Nanobody edits against a Youngiibacter DUF1659 domain

The target is the DUF1659 domain-containing protein from Youngiibacter.

Target sequence: MAVSVNKETTALLITYIKEVVNGKTTYESRRFRNFKTAALPEDIHEIAAKISSLGEQATFSYKLEDVSSLAAV

Starting nanobody, numbered sequentially rather than by an antibody scheme: QVQLVESGGRLVQTGGSLRLSCAASGDTISTYVMGWFRQAPGKEREFVAAISSRRGTAYYADSVAGRFTISRDNAKNTVALQMNSLKPEDTAIYYCAALGTGGSGNPGAYWGQGTQVTVSS

The predicted pose of the binder on its target:
């Protein structure tokens, strides 16, 4: 039985460094959910990096979140 | 070294449509992520939409997704924002931005003067 995989959503999770106190780092995250599923990672990263550079907080990480449906075909 | 001039802001009724334009001069926009931001009275400037320098990949704030469309025309050195299904909450000054990497002496972004959009109930 073959299974199809259809990507339904693409989002980017950006984690920022919030503060460092007594050697302990705290973080906060924002999710960017409105990318088309055909968007290429380099375009997603370019947009997110440029938007983030306008803020004061340093970026810690970028992660892609894809949600796909599975169906028997 | 990029100058941006927005145009097209005006008074429209709820449910109406409006197209904003942003003309660039001094440099080509082809290498910039271009964006639209807005600021309502008494509120902080907020992100509306951005479009990648390559392939024209668009990204939208949740509040406008499905209603607004950003586009760019590198040959004409312009960016546009098509705004449909307008709501009173969309009332703001809209700013065009060119988001570059910057260089020696250059800012991280260039901003236009803004154009006022007012959506009446």
């Amino acid at each position: 039985m073959a299974v199809s995989v259809n990507k339904e959503t693409t989002a980017l999770l950006i984690t920022y460094i919030k503060e460092v106190v007594n050697g302990k780092t705290t973080y906060e995250s924002r999710r960017f959910r409105n990318f088309k599923t055909a968007a290429l990672p380099e375009d997603i990263h370019e947009i997110a990096a440029k938007i983030s550079s306008l803020g004061e907080q340093a970026t810690f990480s970028y992660k892609l979140e894809d949600v796909s449906s599975l169906a028997a075909v | 070294q990029v100058q941006l001039v927005e145009s097209g802001g005006r008074l429209v009724q709820t449910g109406g449509s409006l197209r904003l334009s942003c003309a660039a001069s001094g440099d080509t926009i082809s290498t910039y992520v271009m964006g639209w931001f807005r600021q309502a009275p008494g509120k902080e400037r907020e992100f509306v939409a951005a479009i990648s320098s390559r392939r024209g990949t668009a990204y939208y704030a949740d509040s406008v997704a499905g209603r607004f469309t950003i586009s760019r025309d590198n040959a004409k050195n312009t960016v546009a924002l098509q705004m449909n299904s307008l709501k009173p909450e969309d009332t703001a000054i809209y700013y065009c931005a060119a988001l570059g990497t910057g260089g020696s002496g250059n800012p991280g972004a260039y901003w236009g003067q803004g154009t006022q959009v007012t959506v009446s109930s």

All structures and binding outcomes here come from computed predictions, and none has been measured.

Arg54Glu, in the binder's CDR2, is predicted to be neutral. The arginine only grazes the target's Asp43 and Glu46, and the glutamate keeps no lasting contact. Reversing a charge so near two acids might seem costly, but this side chain apparently lies too far out to matter. The starting design remains the running best.

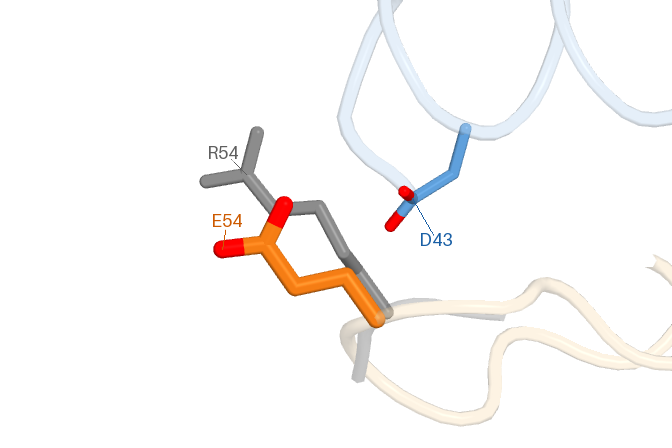
Arg54Glu near target Asp43, with the old side chain in gray, the new one in orange and target residues in blue. These views use one predicted model apiece and draw its polar contacts as dashes; some don't hold up in repeat predictions, and the text doesn't count them.

Thr57Ser+Gly102Pro is predicted to be deleterious and is dropped. In CDR2, Ser57 keeps the threonine's hydrogen bond to target Asp43 but, lacking a methyl group, no longer rests against Ile47. CDR3 position 102 makes no stable contact as glycine or proline. Binder Leu99 also loses target Ile51, while Asp62 and Thr101 gain polar links to target Arg33 and Lys50. Lost packing or a stiffer CDR3 could be responsible, and this mutant cannot separate them.

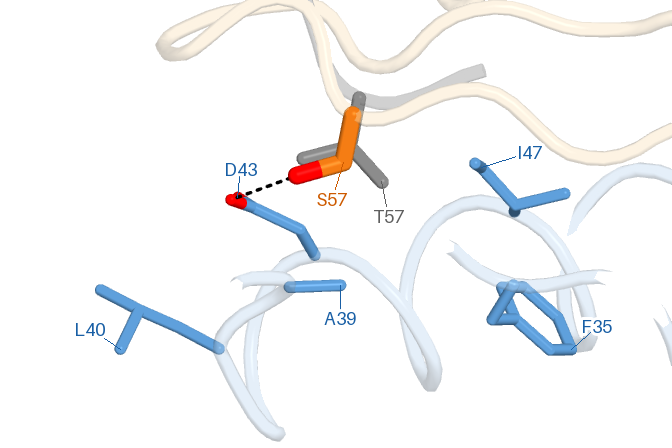
Thr57Ser among target Ala39, Leu40, Asp43 and Ile47.

For Ser52Arg+Tyr59Ile, the prediction is strongly deleterious. Both sites are in CDR2, where Ser52 fits against target Asp43 and Ile47, and Tyr59 spans Phe32, Asn34, Phe35, Ile47 and Ile51. The mutant cannot be placed reliably on the target, so its contacts are unknown. Crowding by arginine and loss of the broad ring are both plausible causes.

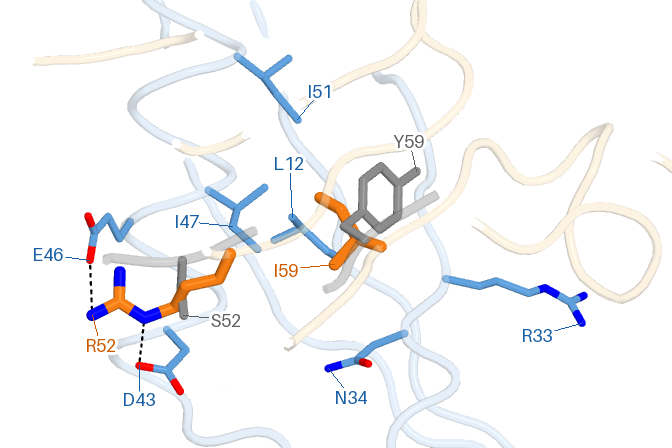
Ser52Arg+Tyr59Ile with target residues including Asn34, Asp43, Ile47 and Ile51.

Thr101Ser, in CDR3, is predicted to be neutral and is not kept. Either side chain only brushes target Lys50, so the methyl group seems to contribute little.

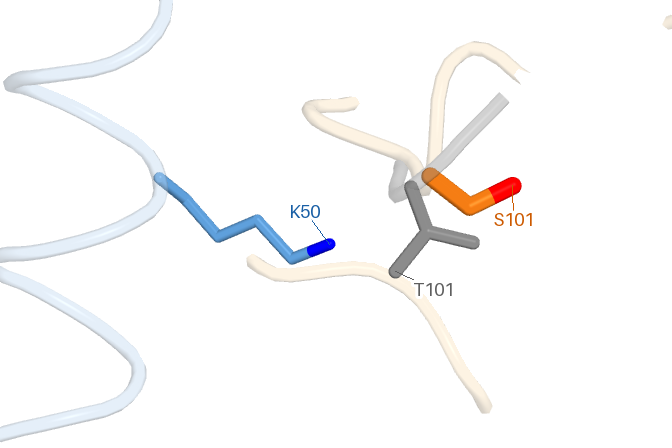
Thr101Ser beside target Lys50.

A strongly deleterious effect is predicted for Arg55Lys+Leu99Phe. In the running best, CDR2 Arg55 lies against target Leu40 and forms a salt bridge with Asp43, while CDR3 Leu99 nestles against Lys50, Ile51 and Leu54. The mutant's binding geometry is uncertain. Lysine retains the charge but not arginine's flat, multi-donor tip, and phenylalanine is larger and stiffer than leucine, so either edit might spoil the fit.

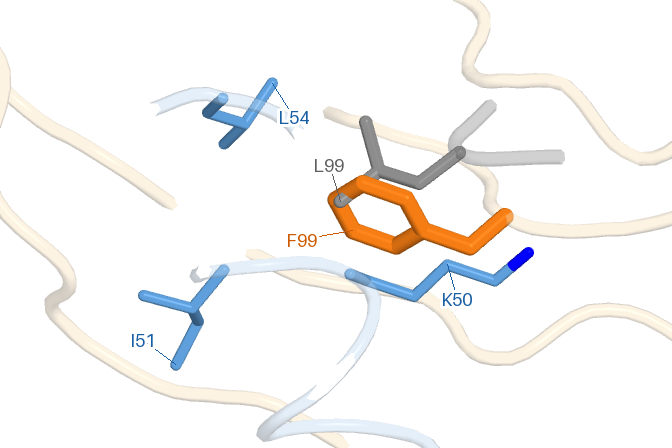
Leu99Phe beside target Lys50, Ile51 and Leu54.

Thr57Asn is predicted to be deleterious. Threonine hydrogen-bonds to target Asp43 and touches Ile47, whereas the asparagine mutant yields no dependable model of the complex. An amide can also donate a hydrogen bond, but its greater reach and different shape probably suit this spot less well than a short hydroxyl side chain.

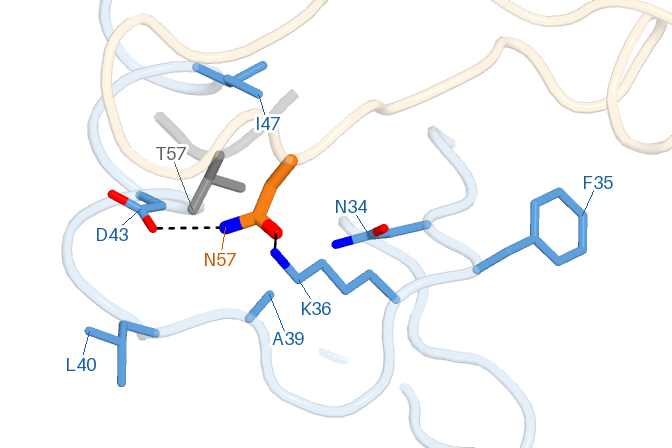
Thr57Asn surrounded by target Phe35, Ala39, Asp43 and Ile47.

The CDR2 pair Ala58Thr+Tyr59Arg is predicted to be strongly deleterious, and the starting design stays the running best. Ala58 only skims target Asn34 and Phe35, while Tyr59 covers a largely hydrophobic patch. No trustworthy arrangement emerges for the mutant. Putting a charge against phenylalanines and isoleucines is a likely penalty, though the threonine may contribute.

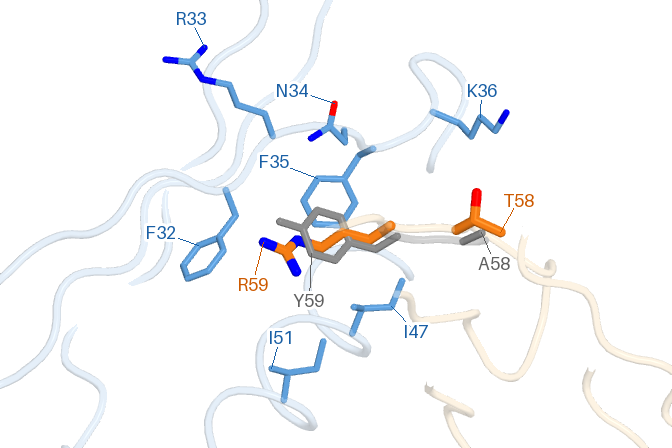
Ala58Thr+Tyr59Arg beside target Phe32 through Lys36, Ile47 and Ile51.

Ala58Trp is predicted to be beneficial and becomes the running best. Where alanine hardly reached the target, tryptophan lies along the Asn34, Phe35 and Lys36 loop, and its backbone hydrogen-bonds to that of Lys36. In the binder's framework, Tyr60 gains a backbone-to-backbone bond with target Asn34, and Ala65 now touches the same residue. Binder Arg55, Thr57 and Leu99 give up packing on target Asp43, Ile47 and Ile51, respectively. The large ring appears to seat the nanobody against the loop firmly enough to outweigh those losses on the helix.

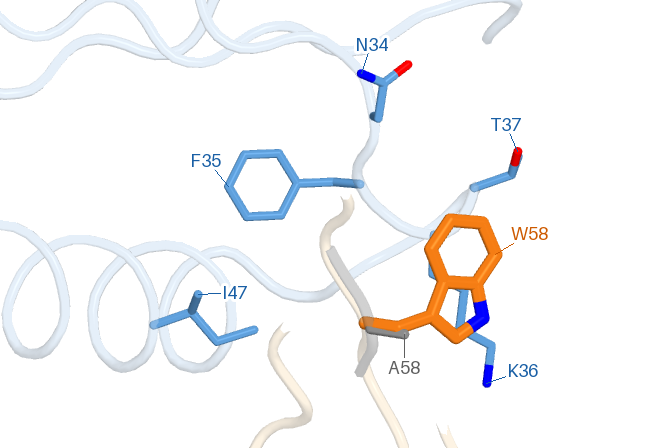
Ala58Trp along target Asn34, Phe35, Lys36 and Thr37.

On this background, the predicted effect of Ala109Thr in CDR3 is neutral. Threonine settles against target Leu54, which alanine scarcely reached, and binder Thr101 gains packing on target Lys50. However, the framework's Trp111 loses its own contact with Leu54. The gains and loss may cancel, and the edit is not carried forward.

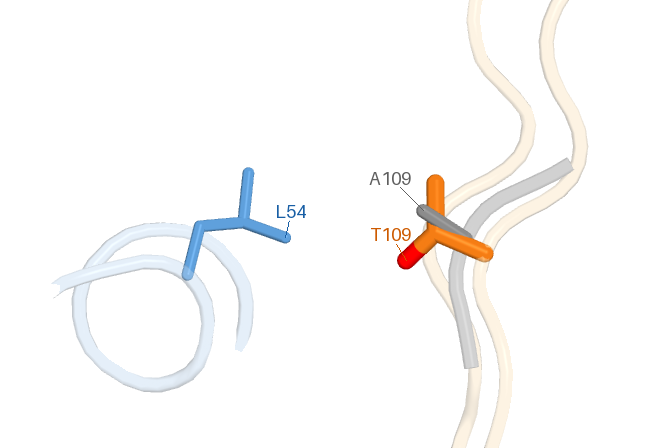
Ala109Thr next to target Leu54.

Ala50Leu+Thr57Ser, both in CDR2, is predicted to be beneficial, and the pair joins Trp58 in the running best. Leu50 fills out against target Ile47 and Ile51, which alanine only approached. Ser57 preserves the threonine's contacts with target Ala39 and Asp43, including the hydrogen bond. Binder Tyr59 loses target Ile47, and Trp111 loses Leu54. Matching leucine to isoleucines is the likelier source of the gain, although neither edit is tested alone. Thr57 had already left Ile47 when Trp58 arrived, which may make its methyl group dispensable here.

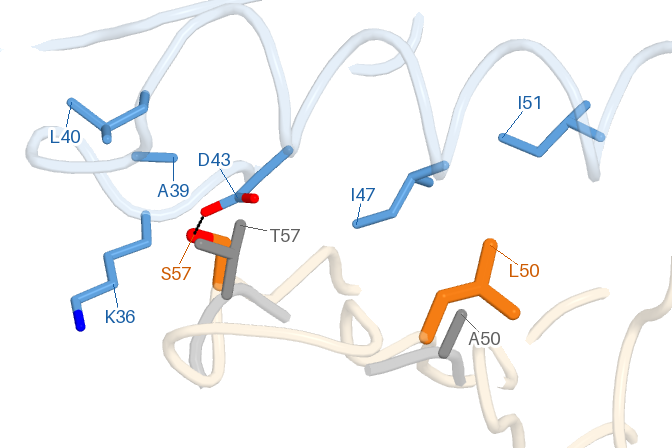
Ala50Leu+Thr57Ser facing target Ala39, Asp43, Ile47 and Ile51.

Thr31Ile+Leu99Met comes out as strongly deleterious in the prediction. CDR1 Thr31 has only a glancing contact with target Glu46, while Leu99 sits against Lys50 and Leu54. The mutant has no well-defined position on the target. Leu99 is the more engaged residue, so trading its compact branch for a flexible chain is the stronger suspect, but the isoleucine cannot be cleared.

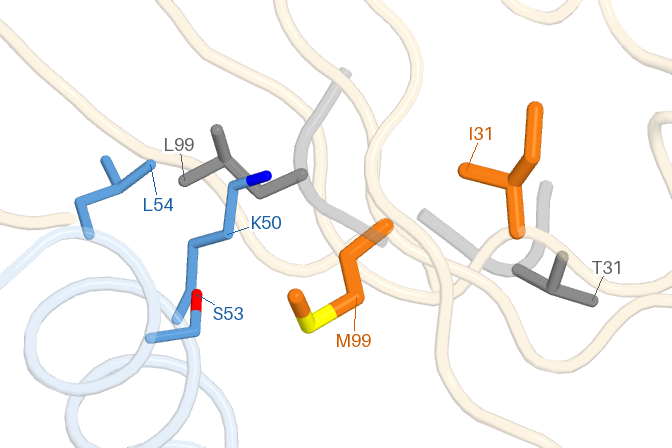
Thr31Ile+Leu99Met, with target Lys50, Ser53 and Leu54.

Arg54Tyr is predicted to be deleterious and is set aside. Tyrosine grazes target Asp43 and Glu46 just as arginine does, so the contacts do not explain the result. Lost positive charge is an unconvincing answer too, since glutamate was tolerated here in the starting design.

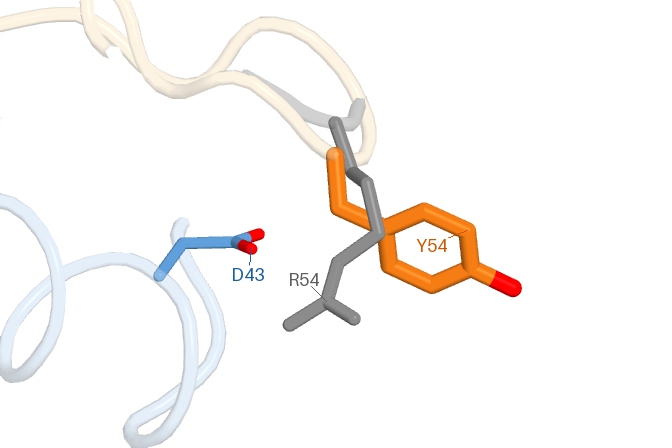
Arg54Tyr near target Asp43.

The prediction for Leu50Phe+Ser52Gly is strongly deleterious. Phe50 meets the same target residues as leucine, Ile47 and Ile51. Gly52 gives up the serine's packing on target Asp43 and Ile47, leaving only faint contact with Glu46 and Ile47. Binder Arg55 gains a salt bridge with target Glu42, which does not rescue the mutant. The ring may be too bulky, or the glycine may leave a gap and loosen CDR2.

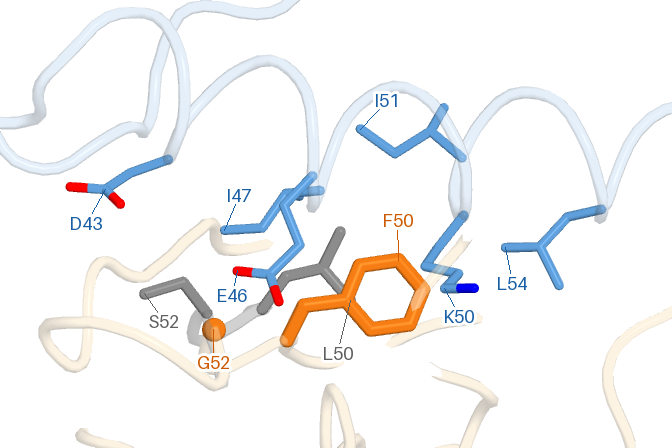
Leu50Phe+Ser52Gly against target residues including Asp43, Glu46, Ile47 and Ile51.

Tyr59Phe is predicted to be strongly deleterious. Phenylalanine keeps the tyrosine's contacts with target Phe32, Asn34 and Phe35, and even adds Ile47 and Ile51. Because the edit removes only a hydroxyl, that group appears important, yet it has no evident hydrogen-bond partner and the contacts leave the loss unexplained. Touching more residues does not guarantee better predicted binding.

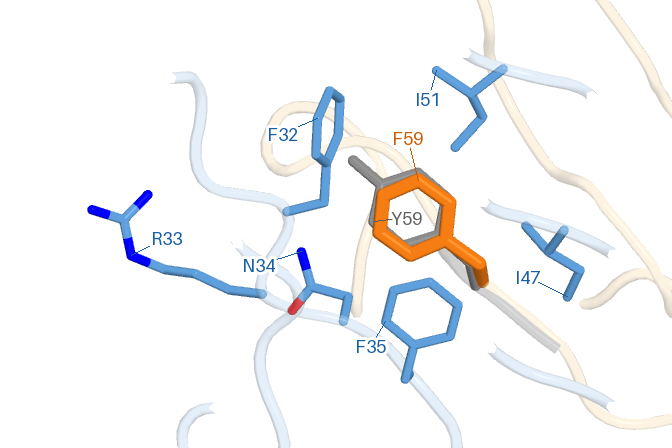
Tyr59Phe among target Phe32, Asn34, Phe35, Ile47 and Ile51.

Leu50Phe+Tyr59Ile is also predicted to be strongly deleterious. Phe50 again touches target Ile47 and Ile51. Ile59 retains Phe32 and Phe35, but exchanges Asn34 for Ile47. Both replacements are hydrophobic, which suggests that this surface needs particular shapes as well as nonpolar character. Their separate effects are unknown, and the running best keeps Leu50 and Tyr59.

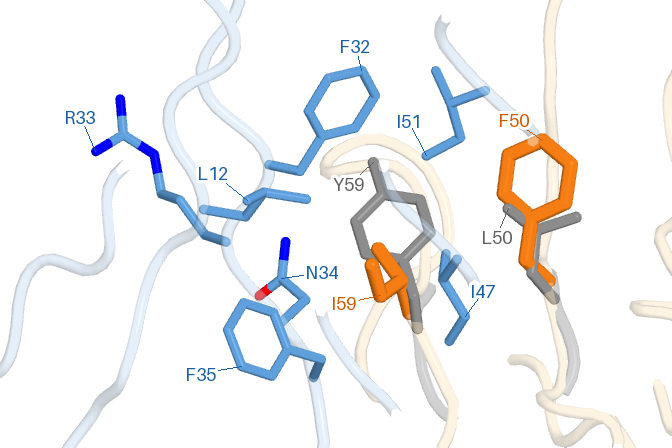
Leu50Phe+Tyr59Ile with target residues including Phe32, Phe35, Ile47 and Ile51.

With Ser52Asn+Trp58Leu, the predicted effect is strongly deleterious. The edits replace the small serine against target Asp43 and Ile47 and the tryptophan along Asn34 to Lys36, and the modelled complex becomes unreliable. Asparagine may not fit the serine's space. Leucine could in principle keep the backbone bond to Lys36, but it offers the loop much less surface.

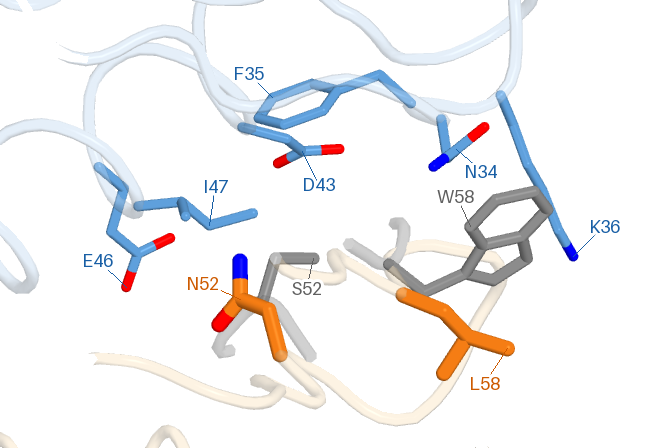
Ser52Asn+Trp58Leu beside target Asn34, Phe35, Lys36, Asp43 and Ile47.

Thr31Asn+Gly56Ser is predicted to be beneficial, and both edits enter the running best. Asn31 loses the threonine's marginal contact with target Glu46, and CDR2 Ser56 only brushes Lys36, as glycine did. The visible gain is next door, where binder Arg55 adds a salt bridge with target Glu42. Serine might steady the turn that presents Arg55, but neither edit is isolated, and the same bridge appeared in the unfavorable Leu50Phe+Ser52Gly mutant.

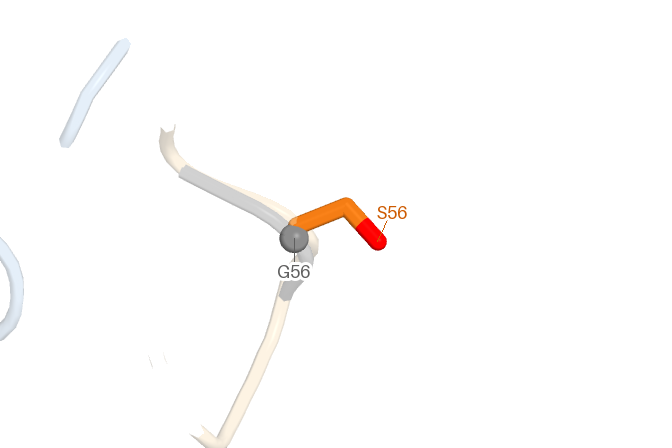
Gly56Ser, with no target residue close enough to be drawn.

Tyr59Ile+Leu99Gly is predicted to be strongly deleterious and is discarded. Ile59 touches target Phe32, Arg33 and Phe35, as tyrosine does in the running best. Gly99 loses target Leu54 and hardly reaches Lys50. The binder's Val33 also loses target Ile47, and its Phe47 loses Ile51 and Leu54. Removing leucine plausibly unsettles packing along the helix, though the missing tyrosine may cost as much.

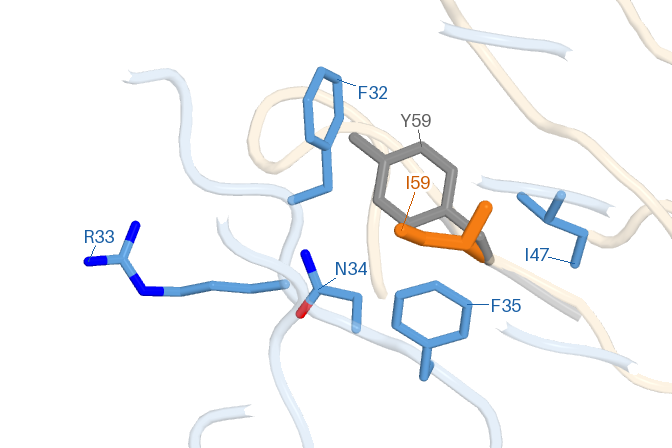
Tyr59Ile beside target Phe32, Arg33, Asn34, Phe35 and Ile47.

The best design overall carries Thr31Asn+Ala50Leu+Gly56Ser+Thr57Ser+Ala58Trp. It is predicted to bind far better than the start, and its interface is modelled with confidence.

Final sequence: QVQLVESGGRLVQTGGSLRLSCAASGDTISNYVMGWFRQAPGKEREFVALISSRRSSWYYADSVAGRFTISRDNAKNTVALQMNSLKPEDTAIYYCAALGTGGSGNPGAYWGQGTQVTVSS

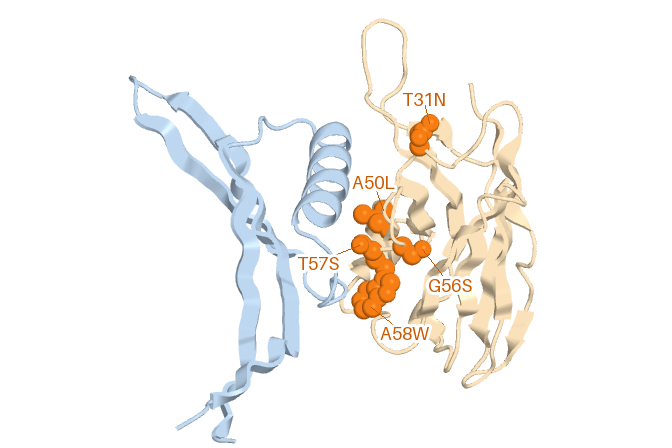
The whole final complex, with the target in pale blue, the binder in pale orange and the side chains that differ from the start as orange spheres.

The predictions favor a binder that covers the target's helical face and the neighboring loop together. The nonpolar stretch of target Ile47, Ile51 and Leu54, with Lys50 alongside, is met by binder Val33, Phe37, Phe47, Leu50 and Leu99, and the Gly100 backbone hydrogen-bonds to Lys50. Leucine is the best-supported choice at both 50 and 99. Mutants with phenylalanine at 50, or phenylalanine, methionine or glycine at 99, all fare much worse, though each carries a second edit.

For the target's acidic Glu42, Asp43 and Glu46, the predictions favor small hydroxyl side chains and a well-placed positive charge. Binder Ser52 fits against Asp43 and Ile47, Ser53 hydrogen-bonds to Glu46, serine or threonine at 57 hydrogen-bonds to Asp43, and Arg55 bridges Glu42 and Asp43. Asparagine at 57 is disfavored, as is every pair that replaces Ser52 or Arg55.

Along target Phe32 to Lys36, the favored binder residues are Trp58 and Tyr59, supported by the backbone bonds of Trp58 and Tyr60 and by Asp62 pairing with target Arg33 and Asn34. These two aromatics have the clearest single-edit evidence: tryptophan improves on alanine at 58, and even phenylalanine fails to substitute at 59. At the rim, Asn31 and Ser56 are favored as a pair, the edits tried at 101 and 109 make little difference, and position 54 tolerates glutamate but is predicted to suffer with tyrosine.